The surface this nanobody covers is a mostly helical face of the Stage 0 sporulation protein A homolog from Eubacteriales, where a small hydrophobic patch lies among acidic side chains and lysines. All structures and binding effects here are computed rather than measured, and may be mistaken.

Target: MRILIAEDDLANAKFLSKYLGKFGEVVVTKDGIEAVDAFVNALEYGEPFELCCLDIMMPKIDGYKALSSIRSAERKHGVSRMLRTKVIMTSALDEASFDSSVASDDYDDYICKPIDIMKFNEILKNLDII

Starting nanobody: QLQLVESGGGLVQAGGSMRLSCAASGSISDAVMGWHRQAPGKQRELVAAILGGFTYLDDSVKGRFTISRDNTKNTVYLQMNSLKVEDTAVYYCARGNFLNPDRYGYWGQGTQVTVSS

Numbering is sequential along each chain, with no antibody scheme. The binder's CDR1 puts Asp30 against target Lys76 and His77, and Val32 against target Val36 and Asp37. CDR2 covers the target's hydrophobic Ile33, Val36 and Ile61, while CDR3 follows the helix from target Ile33 to Tyr45. Each candidate makes its swaps on the running best, initially the starting nanobody.

The first candidate has tyrosine in place of Thr55 in CDR2 and leucine in place of Tyr106 in CDR3. The threonine grazes target Ile61, and Tyr106 hydrogen-bonds to target Tyr45. Versus the running best, this is predicted to be about as good a binder, and it is not kept. Tyr55 remains peripheral and Leu106 loses the hydrogen bond, which suggests that bond is dispensable.

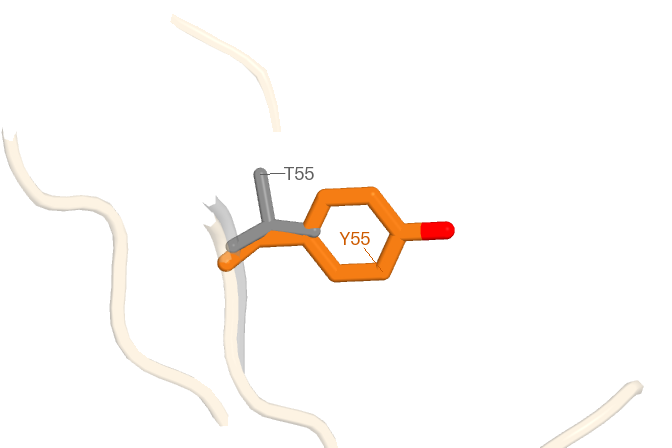
Tyrosine in place of Thr55, with no target residue near enough to draw; close-ups show old side chains gray, new ones orange and target residues blue. Each close-up shows one of several predicted models, with close polar atoms joined by dashes; the discussion ignores those that don't recur across predictions.

Consider asparagine in place of Leu99, which rests on target Glu34, with glycine in place of Arg103, which brushes target Glu47. These CDR3 swaps leave predicted binding about the same, so the running best stands. Asn99 still meets Glu34, Gly103 makes no lasting contact, and the binder's Tyr106 loses its hydrogen bond. Position 99 apparently need not be hydrophobic.

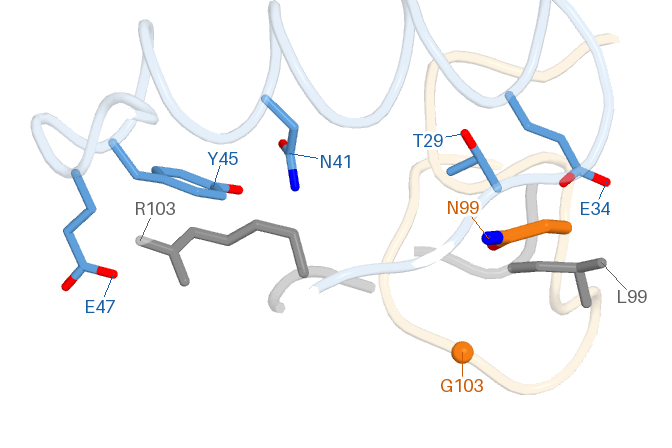
Asparagine in place of Leu99 and glycine in place of Arg103, with target Glu34 and Glu47.

Also in CDR3, take tyrosine in place of Gly96 and glutamate in place of Phe98. The glycine skims target Asp37 and Asn41, and the phenylalanine lies on target Ile33 and Asp37. As for this pair, the binder ends up binding far worse in the prediction. No reliable pose emerges. Plausibly Asp37 repels the glutamate, or the tyrosine lacks room.

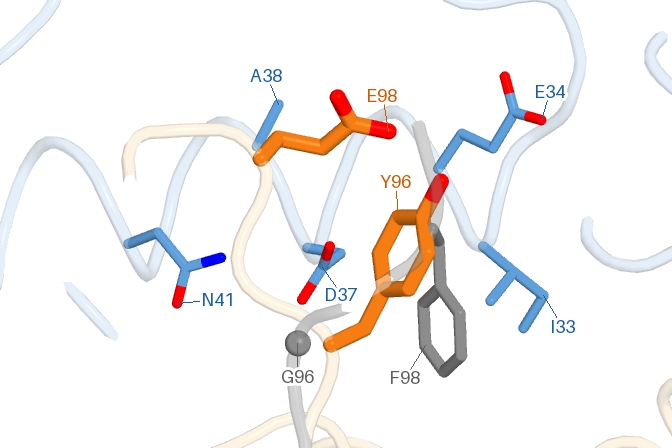
Tyrosine in place of Gly96 and glutamate in place of Phe98, overlaid on the earlier pose near target Ile33, Asp37 and Asn41.

Next comes lysine in place of Val32, which contacts target Val36 and Asp37, with asparagine in place of Phe98, the ring on target Ile33. The consequence is that predicted binding worsens greatly. The binder cannot be placed with confidence. Lysine beside an aspartate looks attractive, but giving up nonpolar packing at both positions may cost more than a charge pair could return.

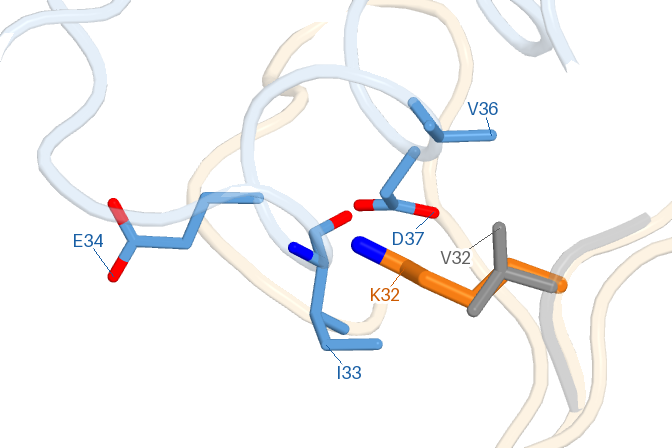
Lysine in place of Val32, overlaid on the earlier pose near target Val36 and Asp37.

Another candidate puts valine in place of Leu51, a CDR2 residue on target Val36 and Ile61, and arginine in place of Asn97, which grazes target Asp37. The predicted effect on binding is strongly favorable, and this becomes the running best. Val51 keeps leucine's partners, adds target Ile33 and hydrogen-bonds through its backbone to target Ser69. Elsewhere, binder Tyr104 settles on target Asn41 and binder Ala49 leaves Ile33. Arg97 still hardly engages, so closer seating of the shorter valine is a reasonable guess, though neither swap is tested alone.

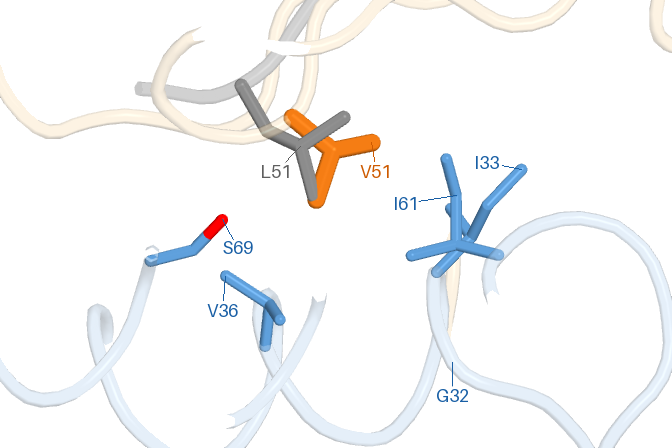
Valine in place of Leu51, among target Ile33, Val36, Ile61 and Ser69.

Now take tryptophan in place of Phe54, tyrosine in place of Arg95 and tyrosine in place of Phe98. Phe54 lies against target Lys65 and Ser68, and Arg95 forms a salt bridge with target Glu44. Phe98, besides its packing, now has a backbone hydrogen bond to target Asp37. Versus the running best, this is predicted to be much the weaker binder. It finds no dependable pose, perhaps because the arginine's charge is gone or the larger rings crowd the interface.

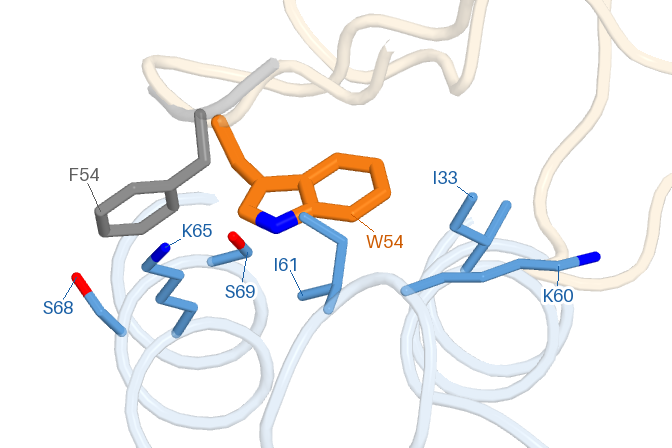
Tryptophan in place of Phe54, overlaid on the earlier pose near target Lys65 and Ser68.

Consider tyrosine in place of Val51 and histidine in place of Phe98, two residues that share target Ile33. The pair is expected to worsen binding sharply. Tyr51 meets target Val36, Val40 and Ser69 but leaves Ile33 and Ile61, and His98 keeps only the backbone bond to target Asp37. The pose shifts and binder Phe54 loses its former partners, as though the tyrosine were too bulky for valine's seat.

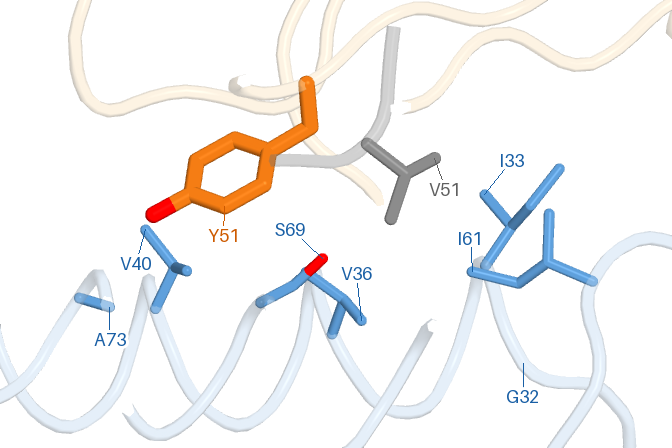
Tyrosine in place of Val51, with target Ile33, Val36, Val40 and Ser69.

The next candidate has tyrosine in place of Asp30, which touches target Lys76 and hydrogen-bonds to His77, and proline in place of Phe98, on target Ile33 and Asp37. With these swaps, the modelled binder ends up binding far worse. Tyr30 bonds to the backbone of Lys76 but loses His77. Pro98 scarcely reaches Asp37, probably because it has neither an aromatic ring nor a backbone NH to donate. Binder Arg97 gains bonds to target Asp31 and Asp37, but also nears the like charge of target Lys60.

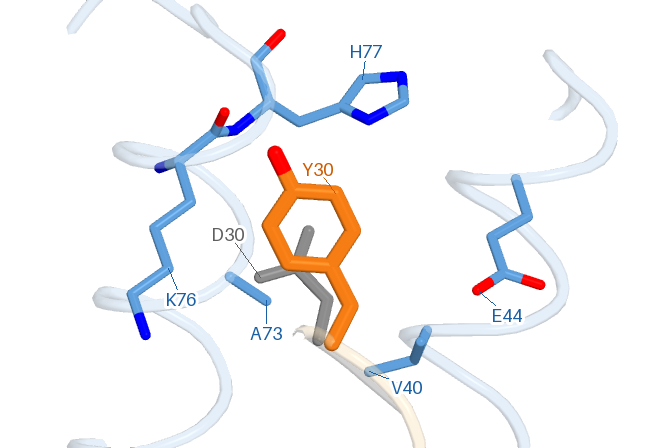
Tyrosine in place of Asp30, near target Lys76 and His77.

Within CDR1, take aspartate in place of Ser29, which only brushes target Lys76, and threonine in place of Asp30, on target Lys76 and His77. Here the consequence is that predicted binding improves, and both swaps are carried forward. Asp29 forms a salt bridge with Lys76, while Thr30 gives up the His77 hydrogen bond but extends its packing to target Ala73. The pair seems to position the negative charge better while offering the helix a methyl group.

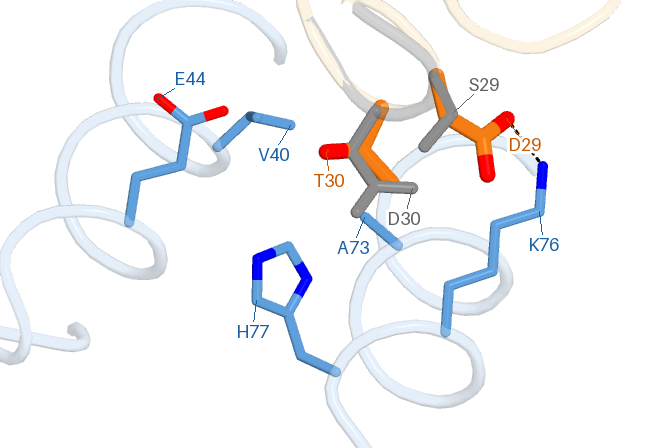
Aspartate in place of Ser29 and threonine in place of Asp30, with target Ala73, Lys76 and His77.

Then comes aspartate in place of Val51, on the target's hydrophobic patch, with methionine in place of Phe98, on target Ile33 and Asp37. Against this target, the computed effect is strongly unfavorable. No trustworthy pose results. Burying a carboxylate among nonpolar side chains is probably costly, and flexible methionine may be a poor substitute for a flat ring.

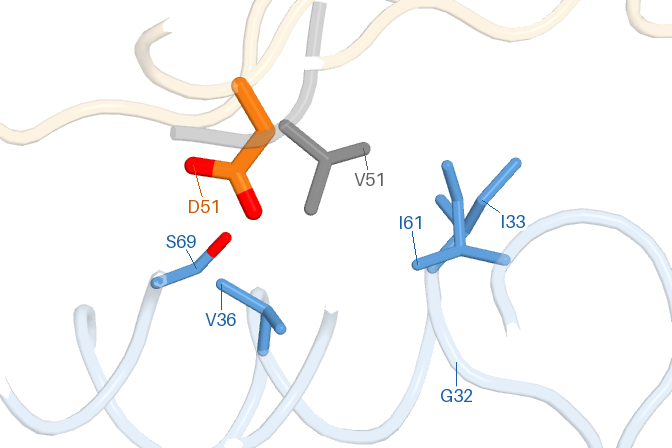
Aspartate in place of Val51, overlaid on the earlier pose near target Ile33, Val36 and Ile61.

Another candidate has serine in place of Asp29, the partner of target Lys76, and aspartate in place of Gly96, whose backbone now hydrogen-bonds to target Asn41. Versus the running best, it is predicted to be the weaker binder. The salt bridge and the backbone bond both disappear, and Asp96 only skims target Asp37 and Asn41. Either loss could be responsible, as could placing one acid near another.

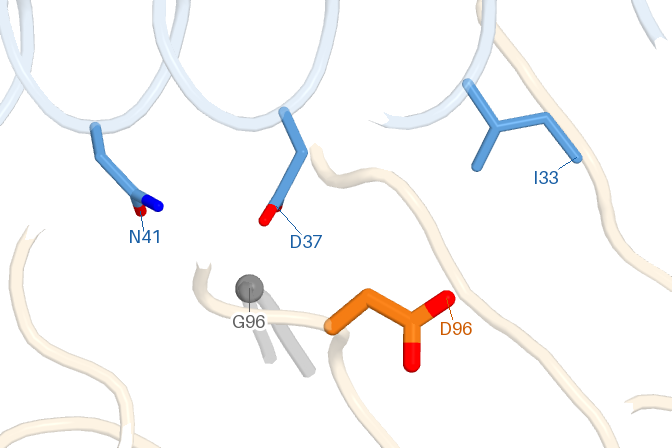
Aspartate in place of Gly96, near target Asp37 and Asn41.

Consider alanine in place of Gly53, tyrosine in place of Phe54 and glycine in place of Asp102. Gly53 grazes target Ser69, Phe54 leans on target Lys65 and Ser68, and Asp102 has no regular partner. Together the swaps are expected to improve binding, and all three join the running best. Their own contacts stay the same, although binder Ala49 returns to target Ile33. CDR2 may sit a little differently, but the contacts do not really explain the gain.

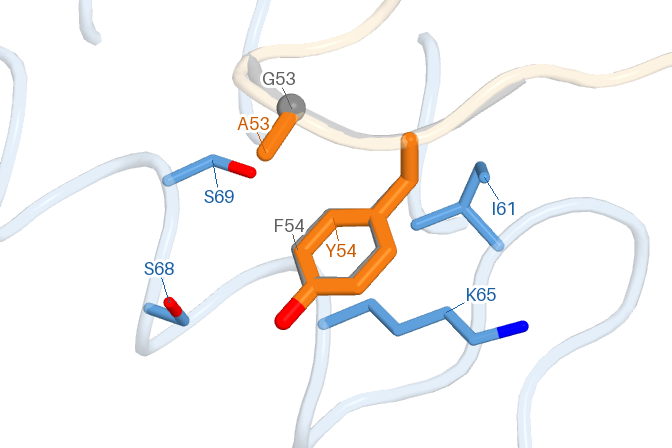
Alanine in place of Gly53 and tyrosine in place of Phe54, with target Lys65, Ser68 and Ser69.

Next are threonine in place of Tyr56, which covers target Ile33 and Lys60, and leucine in place of Tyr104, which lies on target Asn41 and Tyr45 and hydrogen-bonds to Glu47. As for this candidate, it ends up with far worse predicted binding. Thr56 still reaches Ile33, touches target Ile61 and bonds to the backbone of Lys60, but Leu104 disengages. Binder Gly96 and Leu99 also lose their backbone bonds to the target, suggesting that CDR3 loosens.

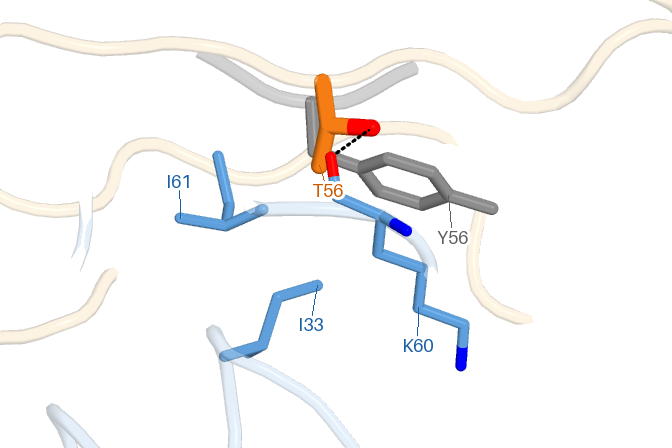
Threonine in place of Tyr56, with target Ile33, Lys60 and Ile61.

Now take tyrosine in place of Asp29, the charge partner of target Lys76, and valine in place of Tyr56, on target Ile33 and Lys60. The result is that modelled binding worsens. Tyr29 touches Lys76 without a salt bridge, Val56 keeps its neighbors and adds target Ile61, and binder Ala49 slips off Ile33. The missing charge is a likely contributor, though the smaller residue at 56 may matter too.

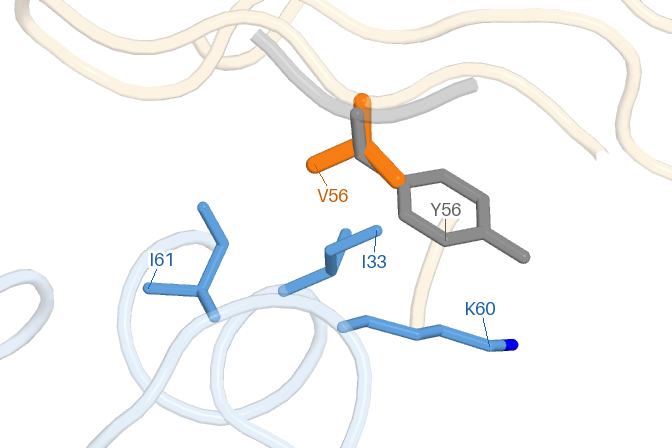
Valine in place of Tyr56, with target Ile33, Lys60 and Ile61.

Another pairing is tryptophan in place of Val51, on the hydrophobic patch, with glutamate in place of Arg103, which now forms a salt bridge with target Glu47 while lying near target Arg2. For binding the target, the prediction is strongly unfavorable. Trp51 still covers the patch and bonds to target Ser69, but CDR1 loses packing against target Ala73 and Lys76, and Glu103 has no steady partner. The large ring may push the binder out of position, and Glu47 probably repels the new acid.

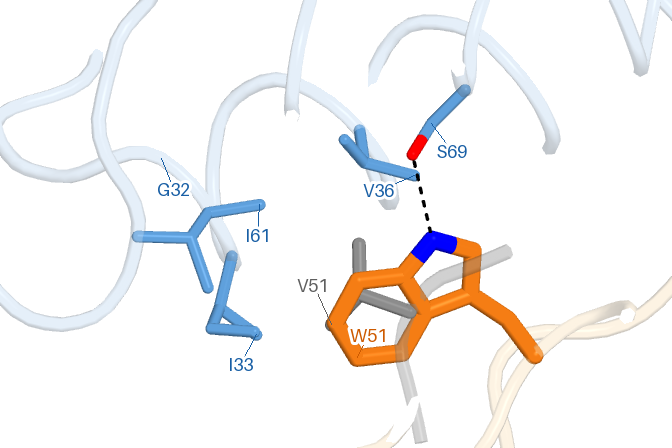
Tryptophan in place of Val51, among target Ile33, Val36, Ile61 and Ser69.

The next candidate carries tryptophan in place of Asp29, leucine in place of Val51 and glutamine in place of Tyr54. The old residues meet target Lys76, the hydrophobic patch, and target Lys65 and Ser68, respectively. Versus the running best, this is expected to be a far weaker binder. Trp29 cannot form the salt bridge, Gln54 loses Ser68, and binder Gly96 and Leu99 lose their backbone bonds. Leu51 retains valine's contacts, even the bond to target Ser69, so the cause may lie with the other swaps.

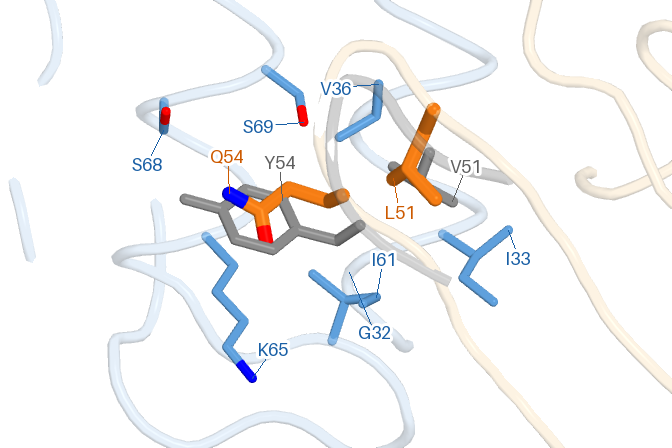
Leucine in place of Val51 and glutamine in place of Tyr54, with target Ile33, Lys65, Ser68 and Ser69.

Consider lysine in place of Tyr56, serine in place of Gly96 and glutamate in place of Gly105. Tyr56 rests on target Ile33 and Lys60, Gly96 bonds to target Asn41, and Gly105 brushes target Tyr45. The combination is predicted to worsen binding greatly. With no convincing pose, reasons are speculative: Lys60 may repel the new lysine, and CDR3 may need these glycines to fit.

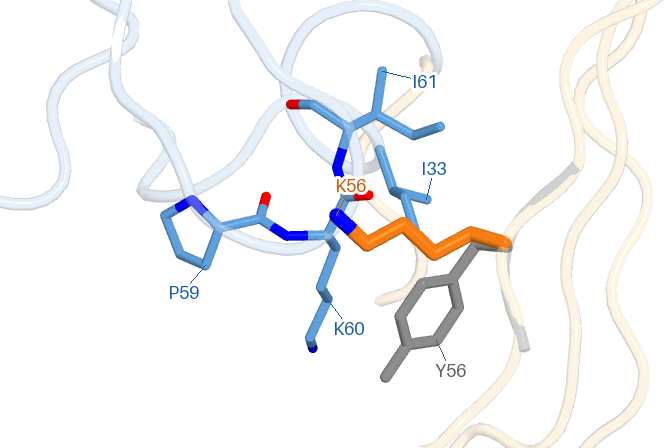
Lysine in place of Tyr56, overlaid on the earlier pose near target Ile33, Lys60 and Ile61.

Then take phenylalanine in place of Tyr104, whose partners are target Asn41, Tyr45 and Glu47, and alanine in place of Gly105, at the edge of Tyr45. With this pair, the binder ends up binding far worse in the prediction. Phe104 preserves the ring packing but lacks the hydrogen bond to Glu47, Ala105 makes no lasting contact, and packing by binder Thr30 and Ala49 thins. The missing hydroxyl could explain this, as could a backbone shape that only glycine adopts comfortably.

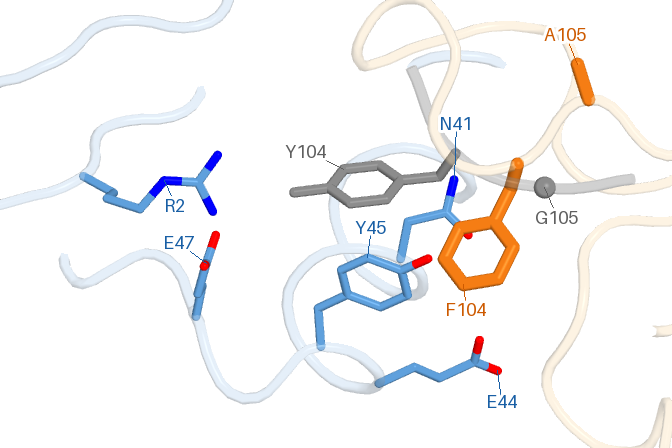
Phenylalanine in place of Tyr104 and alanine in place of Gly105, with target Asn41, Tyr45 and Glu47.

The best design overall is: QLQLVESGGGLVQAGGSMRLSCAASGSIDTAVMGWHRQAPGKQRELVAAIVGAYTYLDDSVKGRFTISRDNTKNTVYLQMNSLKVEDTAVYYCARGRFLNPGRYGYWGQGTQVTVSS

It carries Asp29, Thr30, Val51, Ala53, Tyr54, Arg97 and Gly102 as its changes. Its modelled interface is confident, and it is predicted to bind far better than the starting nanobody.

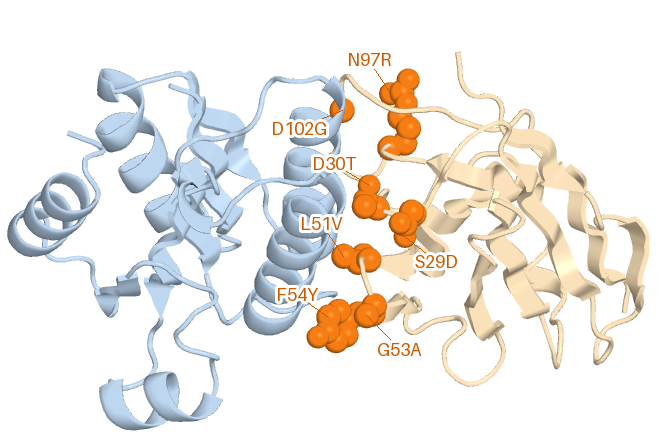
The whole final complex, with the target pale blue, the binder pale orange and side chains that differ from the start as orange spheres.

The predictions favor a compact nonpolar center, with binder Val32, Ala49, Val51, Tyr56 and Phe98 covering target Ile33, Val36 and Ile61, and an aromatic ring at 54 against target Lys65 and Ser68. Around it they favor an acid at 29 for target Lys76, threonine at 30 beside target Ala73, Arg95 for target Glu44, and a tyrosine at 104 that both packs and hydrogen-bonds to target Glu47. The CDR3 backbone should stay within bonding reach of target Asp37 and Asn41, whereas the side chains at binder positions 55, 99 and 106 look more forgiving.

They disfavor aromatic bulk or an acid at 51, replacing Gly96 or Gly105, removing the tyrosines at 56 and 104, and losing the charge at 29. Every candidate lacking Phe98 is predicted to bind far worse. Since each swap came with others, these preferences are inferred from combinations, with the most repeated support for keeping phenylalanine at 98 and a small hydrophobic side chain at 51.